Designing a minibinder against a Massilia host attachment protein

The target is a host attachment protein from Massilia, or possibly one domain of it.

Target sequence: MREKRMQTTWVIAADSSRARIFELEQDTSHLLEIEDMVNPEGRQTEREIEANQQHDVEMFSKQLGHYIDKACVEHRFDALTVIAPPKFLGLIRENLSDQSRRAVQEEIPKDIAWFEGHQIEEYLKARPH

Starting binder, 63 residues: GFEGYTDAEIIAILREALIKLVIYADQRGDEDTVQLTIRLANAARTPEQYLAAVNEVIRKIQQ

Structure prediction before any mutation:
């Protein structure tokens, strides 16, 4: 049997109100949306989150972390790219298992979860590395 | 112009412009403009607010 060197990479674009999970299609570099989680109570700026210390935002980060950890145990991805505003990125990291954290290959501290999927693709392709 | 477009269609066009401005500024390493653009995009609600945001970002890029 030929050995495959492909990895399944997930891209997570999230903020305190929304988390978008994509699988990166290796041949085309297109993002296929797998999941779209919404937290209506989390519609706050980074400044508002810091000032208010909102329980709903912390619970949303735990929900997302649990989803990612479950997917990790189920071998649904080999690698993660996580895109989130700096404070929420820290919350995600705190709520990941060691195994999931080791799968994170890139963290991008930007609030772009509001982009359409193809615009997230454009952003990732255009970034200086 | 925007004649014949709904508010939602106008907002979609202007949001795409803001997204391209984020990408443009990020490629230049202009983090101040990146953060300004994201902040304005998140605060805008009406077509007029989105247009004002685009114009403010363009002015910042030009000077």
């Amino acid at each position: 049997m030929r050995e495959k060197r492909m990895q399944t990479t997930w891209v997570i674009a999230a903020d305190s109100s929304r988390a978008r999970i994509f699988e990166l299609e290796q041949d085309t570099s297109h993002l296929l949306e797998i999941e779209d989680m919404v937290n209506p109570e989390g519609r706050q700026t980074e400044r508002e989150i810091e000032a208010n210390q909102q329980h709903d935002v912390e619970m949303f980060s735990k929900q997302l972390g649990h989803y990612i950890d479950k997917a990790c145990v189920e071998h649904r991805f080999d690698a993660l790219t996580v895109i989130a505003p700096p404070k929420f990125l820290g919350l995600i990291r705190e709520n990941l298992s060691d195994q999931s954290r080791r799968a994170v290959q890139e963290e991008i501290p930007k609030d772009i979860a509001w982009f359409e999927g193809h615009q997230i693709e454009e952003y990732l392709k255009a970034r200086p590395h | 112009g925007f004649e014949g477009y709904t508010d939602a269609e106008i907002i979609a066009i202007l949001r795409e412009a803001l997204i391209k401005l984020v990408i443009y500024a990020d490629q230049r390493g202009d983090e101040d403009t990146v953060q300004l653009t994201i902040r304005l995009a998140n605060a805008a609600r009406t077509p007029e607010q989105y247009l004002a945001a685009v114009n403010e970002v363009i002015r910042k890029i030009q000077q």

The site spans the target's loop residues Lys110, Asp111, Ile112, Trp114, Phe115 and Glu116, helical residues Gln119, Glu122, Tyr123 and Ala126, and strand residues Asp15 and Arg18. Every structure and outcome here is computed, with no laboratory measurement behind it. Each candidate carries substitutions in the template, meaning the best binder so far, and is compared with it.

1. Val34, in the binder's second helix, rests against the target's Lys110. Would V34M help or hurt the predicted interaction? Neither, really, so the template stays. Methionine keeps that contact and also reaches the target's Tyr123, but the extra reach brings no evident gain.

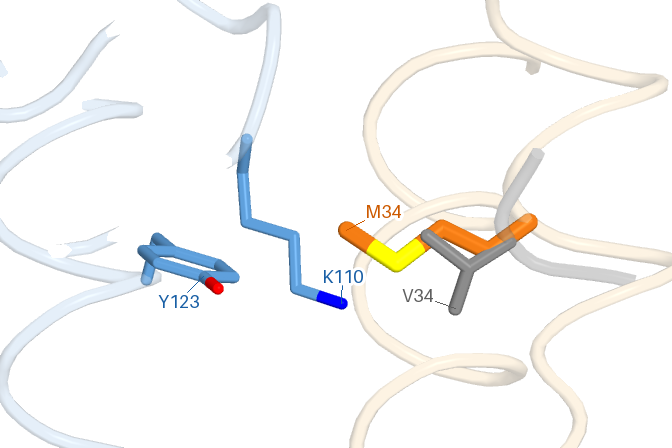
V34M beside the target's Lys110 and Tyr123, with the old side chain in gray, the new one in orange and target residues in blue. Here and below, any dashes link polar atoms that lie close in one sampled model; the text goes by what most predictions agree on, which may be fewer bonds.

2. Lys20, in the binder's first helix, makes no lasting contact with the target. In the computational model, does K20R tighten or loosen the complex? Neither, and the substitution is dropped. Arginine finds no steady partner either, so the exchange probably goes unnoticed at the interface.

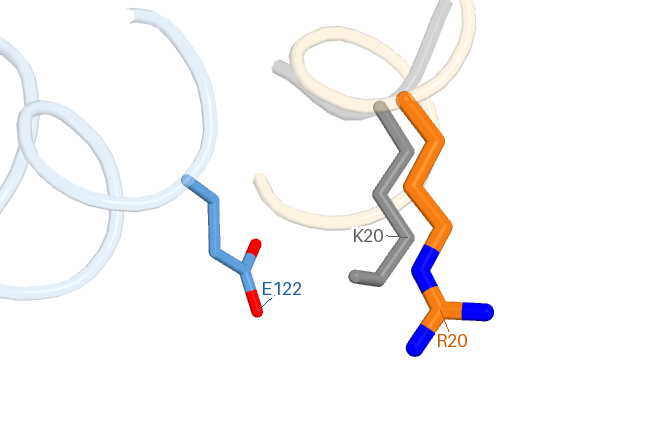
K20R, shown with the target's Glu122.

3. Ile38, in the binder's second helix, lies against the target's Asp111. Can the I38S variant out-bind the template in the prediction? Yes, by a wide margin, and it becomes the template. Serine still touches Asp111 and hydrogen-bonds to its backbone and to the target's Trp114. The binder's Leu18 and Val22 now meet Trp114, while its Arg15 stops packing there and its Val34 leaves Lys110. A small hydroxyl side chain probably satisfies polar groups that isoleucine cannot, and lets the helices settle around the tryptophan.

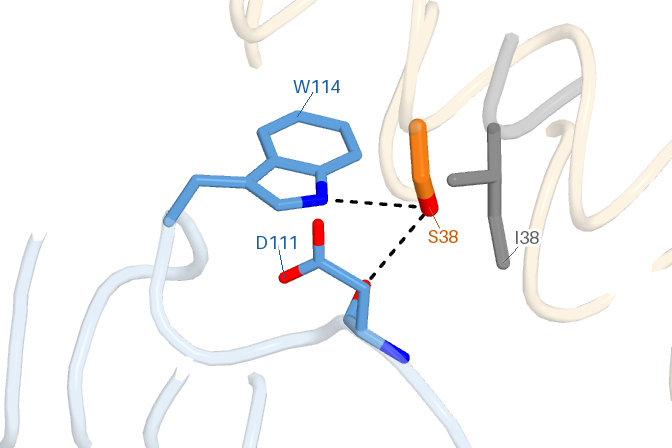
I38S, shown with the target's Asp111 and Trp114.

4. Glu31, in the binder's second helix, forms a salt bridge with the target's Lys110. Would E31Q help or hurt binding in the model? It hurts, so glutamate stays. Glutamine still hydrogen-bonds to Lys110, and the binder's Ser38 gains packing against Trp114. Since glutamine is similar in shape but neutral, the missing negative charge is the likely cause.

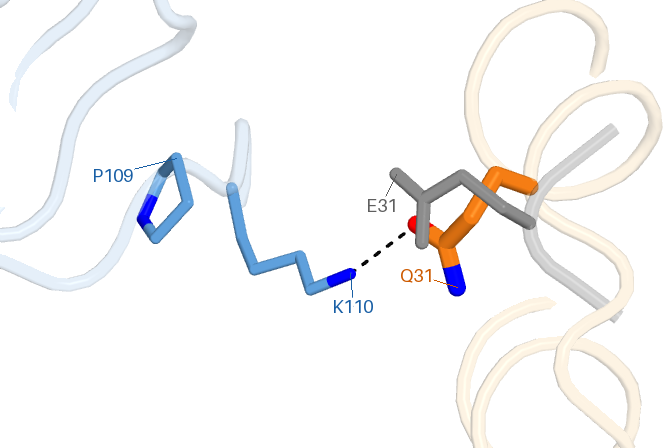
E31Q, shown with the target's Pro109 and Lys110.

5. The binder's Gln27, in the first helix, just grazes the target's Ala126, while Glu31 pairs with Lys110. Do Q27M and E31F together tighten or loosen the modelled complex? They loosen it greatly and are discarded. Methionine has no steady partner, and phenylalanine only brushes Lys110. New hydrogen bonds from the binder's Glu16 and Asn42 to the target's Gln119 and Asp15, respectively, do not compensate. Losing the salt bridge plausibly contributes, though Q27M may share the blame.

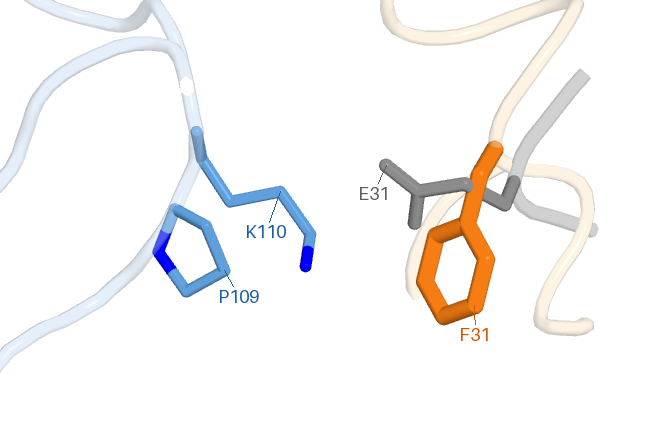
E31F, shown with the target's Pro109 and Lys110.

6. The binder's Glu16, in the first helix, lightly touches the target's Gln119, and Glu31 still holds Lys110. Is a variant with E16Q and E31K expected to out-bind the template? No, it falls far short and is dropped. The model cannot place this binder reliably, so its contacts are unknown. A lysine facing Lys110 would turn attraction into repulsion, but that effect cannot be separated from E16Q.

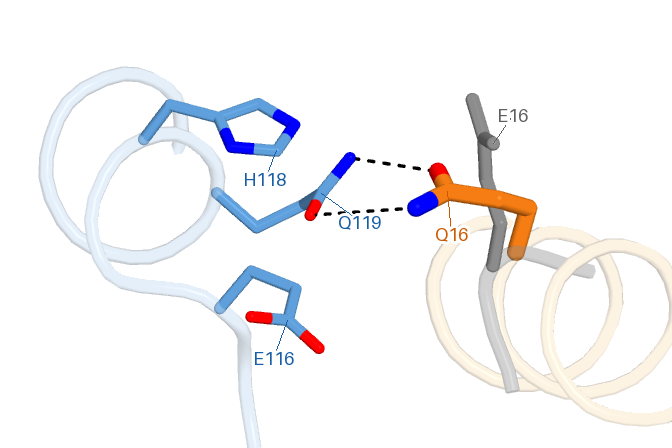
E16Q, shown with the target's Glu116, His118 and Gln119.

7. Val22, in the binder's first helix, contacts the target's Trp114 and Phe115. Would V22Y help or hurt the computed interaction? It helps greatly, and this candidate becomes the template. Tyrosine keeps those contacts, adds the target's Ile112 and hydrogen-bonds to the backbone of Asp111. The binder's Thr37 and Ser38 now pack against Trp114, although Ser38 gives up its hydrogen bonds. The ring probably fills a hydrophobic space that valine leaves partly empty.

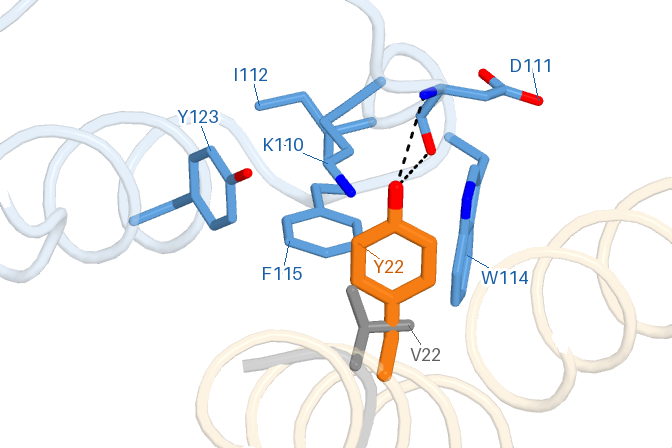
V22Y, shown with the target's Asp111, Ile112, Trp114 and Phe115.

8. The binder's Thr37, in the second helix, leans on the target's Trp114, while Val57, in the third, has no steady target contact. Do T37V and V57L tighten or loosen the predicted complex? They loosen it, and neither is kept. Val37 still meets Trp114 and Leu57 remains unengaged. The binder's Ser38 stops packing against Trp114, and its Asn42 gains a backbone hydrogen bond with the target's Arg43. These shifts do not clearly explain the loss or implicate either substitution.

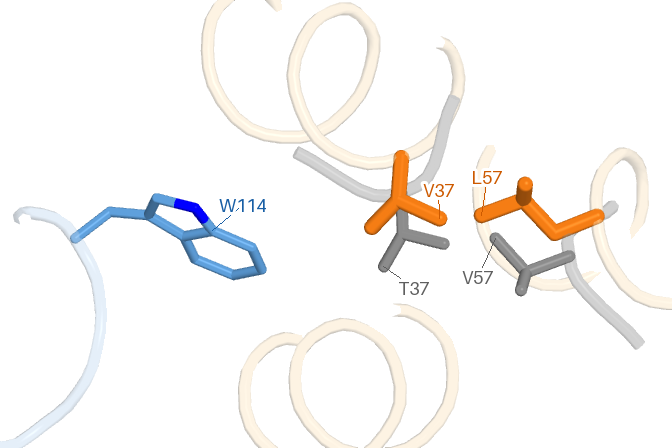
T37V and V57L, shown with the target's Trp114.

9. Ile19, in the binder's first helix, sits against the target's Trp114, Phe115 and Gln119. Can I19D out-bind the template in the model? No, it is far weaker and is set aside. Aspartate keeps the same neighbours and even hydrogen-bonds to Gln119. The cost of pulling a charged group out of water and against aromatic rings likely outweighs that bond.

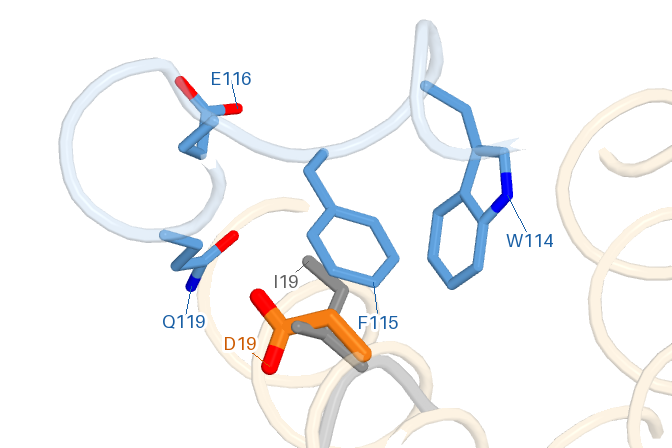
I19D, shown with the target's Trp114, Phe115, Glu116 and Gln119.

10. Asn42, in the binder's second helix, hydrogen-bonds to the target's Asp111. Would N42W help or hurt predicted binding? It hurts, so asparagine stays. Tryptophan lies against the target's Arg43 and Gln44 instead, with a backbone hydrogen bond to Arg43, while the binder's Thr37 and Ser38 lose their packing against Trp114. The bulky ring seems to trade a useful polar link for less useful contacts.

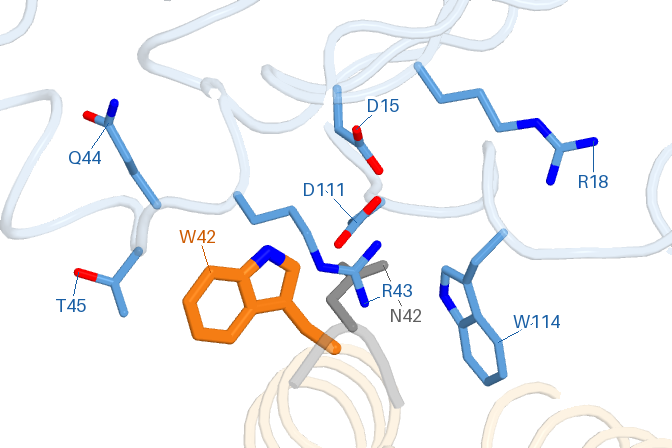
N42W, shown with the target's Arg43, Gln44, Asp111 and Trp114.

11. The binder's Tyr22 nestles among the target's Ile112, Trp114 and Phe115 and bonds to the backbone of Asp111. In the model, does Y22P tighten or loosen the complex? It loosens it severely, and tyrosine is retained. No dependable binding arrangement emerges. Proline removes the ring and hydroxyl, and because it lacks a backbone amide hydrogen, it may also distort the first helix.

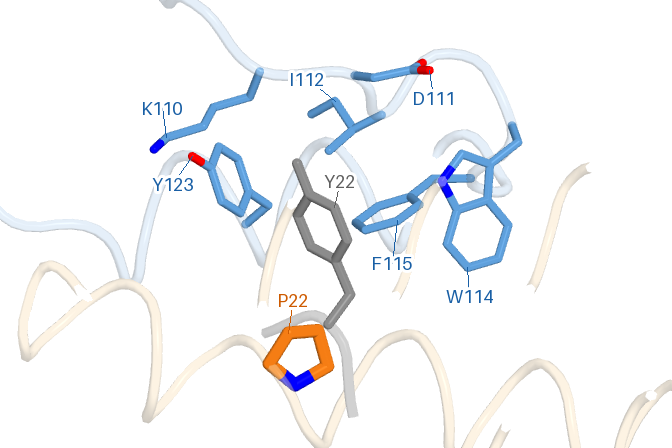
Y22P, shown with the target's Asp111, Ile112, Trp114 and Phe115.

12. Ile23, in the binder's first helix, touches the target's Phe115. Is I23Y predicted to out-bind the template? No, it falls well behind and is dropped. Yet tyrosine keeps Phe115, adds the target's Tyr123 and hydrogen-bonds to the backbones of Gln119 and Tyr123, while the binder's Ser38 regains its hydrogen bonds. The contacts do not account for this result; perhaps the rigid ring fits only under strain.

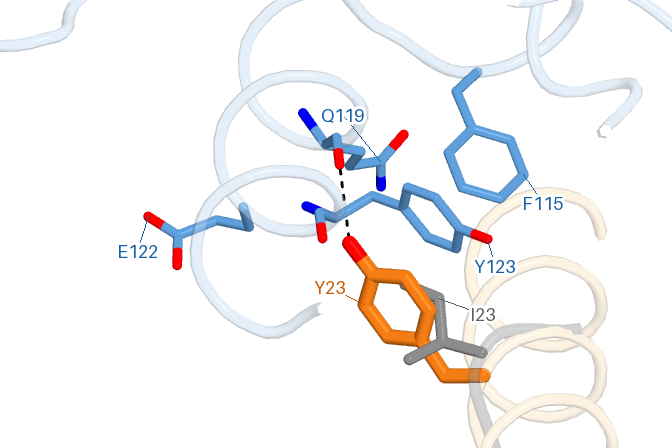
I23Y, shown with the target's Phe115, Gln119, Glu122 and Tyr123.

13. The binder's Leu18, in the first helix, rests on the target's Trp114, while its Arg45, in a loop, has no regular partner. Would L18R with R45S help or hurt the modelled interaction? The pair hurts badly and is discarded. The binder's position becomes too uncertain to read contacts from. Putting a charge into the hydrophobic packing around Trp114 is a plausible cause, though neither substitution is tested alone.

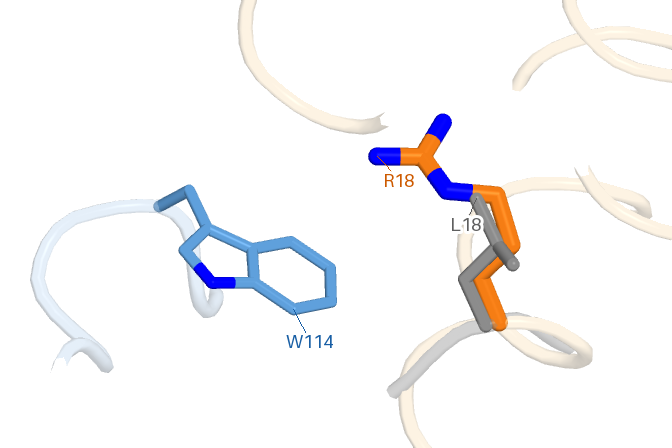
L18R, shown with the target's Trp114.

14. The binder's Arg15, in the first helix, hydrogen-bonds to the backbone of the target's Trp114 but lies near the target's Arg18, also positive. Does R15T tighten or loosen the computed complex? Neither, so the template stands. Threonine simply packs against Trp114. Relief from repulsion may offset the lost hydrogen bond.

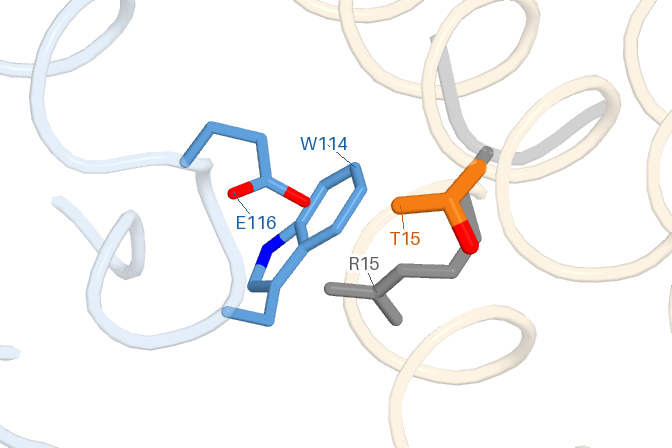
R15T, shown with the target's Trp114 and Glu116.

15. The binder's loop residue Arg45 has no persistent contact with the target. Can R45Q out-bind the template in the prediction? No, it roughly ties and is not carried forward. Glutamine only skims the target's Arg43, suggesting that this position is peripheral.

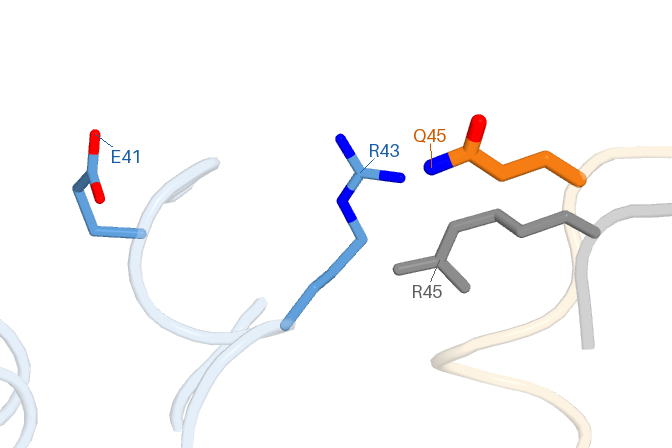
R45Q, shown with the target's Glu41 and Arg43.

16. In the binder's first helix, Ile19 contacts the target's Trp114, Phe115 and Gln119, and Ile23 contacts Phe115. Would I19F with I23M help or hurt predicted binding? They help, and both enter the template. Phe19 covers Phe115, Gln119 and Glu122, leaving Trp114, while Met23 shifts to the target's Tyr123. The binder's Tyr22 also reaches Tyr123 but loses its bond to the Asp111 backbone. Its Ser38 recovers hydrogen bonds to Asp111 and Trp114, and its Asp26 loses one to Tyr123. Broader nonpolar packing along the target's helix probably explains the gain, which belongs to the pair.

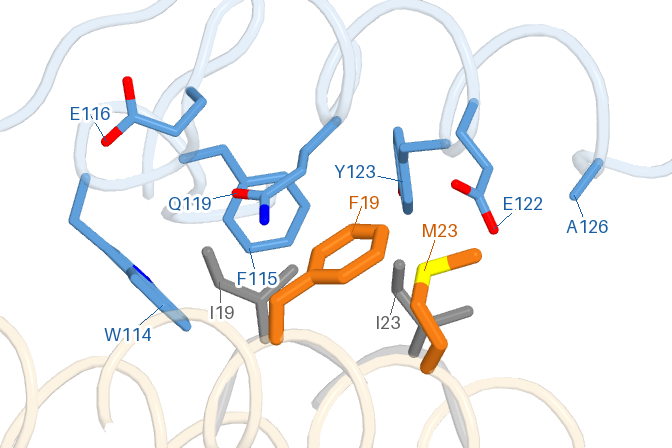
I19F and I23M, shown with the target's Phe115, Gln119, Glu122 and Tyr123.

17. In the binder's second helix, Ala41 touches the target's Trp114, and Asn42 hydrogen-bonds to the target's Asp15 and Asp111. Do A41I and N42F tighten or loosen the modelled complex? They loosen it sharply and are dropped. Ile41 still meets Trp114, but Phe42 abandons the aspartates for the target's Gly42 and Arg43. The binder's Tyr22 regains its Asp111 bond but leaves Tyr123, its Thr37 leaves Trp114, and its Arg15 loses a salt bridge with Glu116. As with N42W, a ring at position 42 may be costly, though isoleucine could also crowd Trp114.

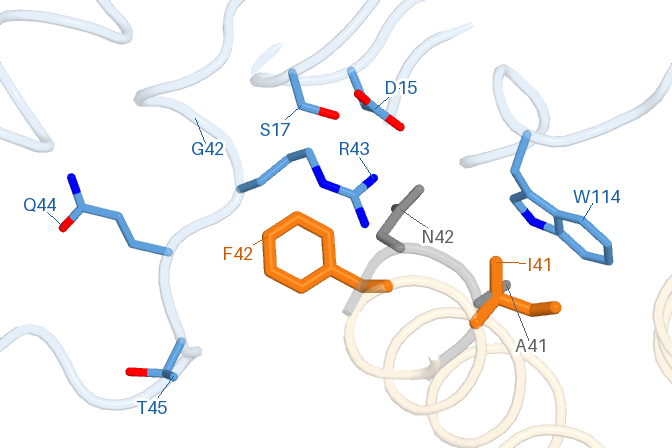
A41I and N42F, shown with the target's Asp15, Gly42, Arg43 and Trp114.

18. Asp26, in the binder's first helix, now forms a salt bridge with the target's Lys110. Is D26G expected to out-bind the template? No, it comes out about level, and aspartate stays. Glycine makes no steady contact, so this bridge appears dispensable, perhaps because the binder's Glu31 already pairs with the same lysine.

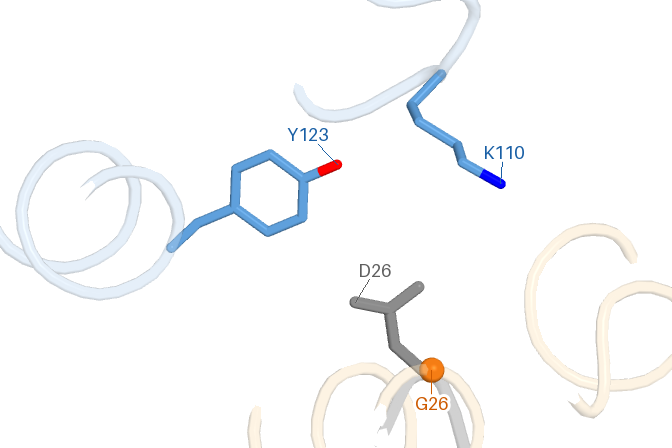
D26G, shown with the target's Lys110 and Tyr123.

The best design overall is candidate 16, which carries I38S, V22Y, I19F and I23M. It is predicted to bind far better than the starting design, with a confidently modelled interface.

Final sequence: GFEGYTDAEIIAILREALFKLYMYADQRGDEDTVQLTSRLANAARTPEQYLAAVNEVIRKIQQ

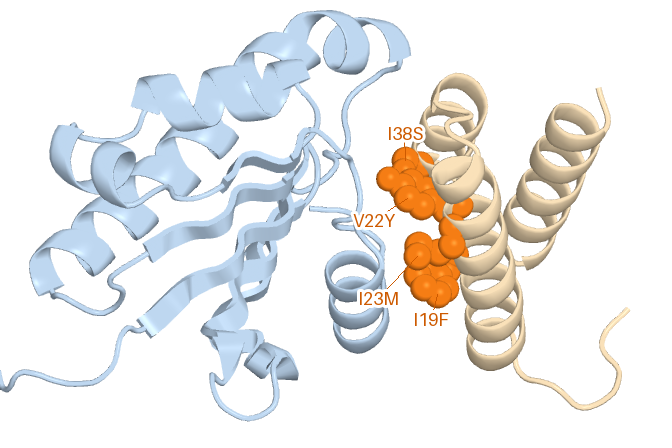
The final complex, with the target in pale blue, the binder in pale orange and the side chains that differ from the start as orange spheres.

What does this target want from a binder? The predictions favor close packing around its Trp114 and Phe115, bordered by polar partners. The clearest gains come from tyrosine at binder position 22, reaching into this aromatic patch, and a small serine at 38, beside the target's Asp111 and Trp114. The binder's Leu18, Thr37 and Ala41 also surround Trp114, while Phe19 and Met23 together extend nonpolar packing along the target's helix. At the edges, the predictions favor a negative charge at binder position 31 for Lys110 and asparagine at 42 for the target's aspartates.

They disfavor aspartate at binder position 19, proline at 22, tyrosine at 23, large rings at 42 and loss of the charge at 31; arginine at 18 is suspect too. Positions 15, 20, 26, 34 and 45 tolerate the single substitutions tried. Extra contacts alone do not ensure a predicted gain, so each side chain needs to suit the space and chemistry it faces.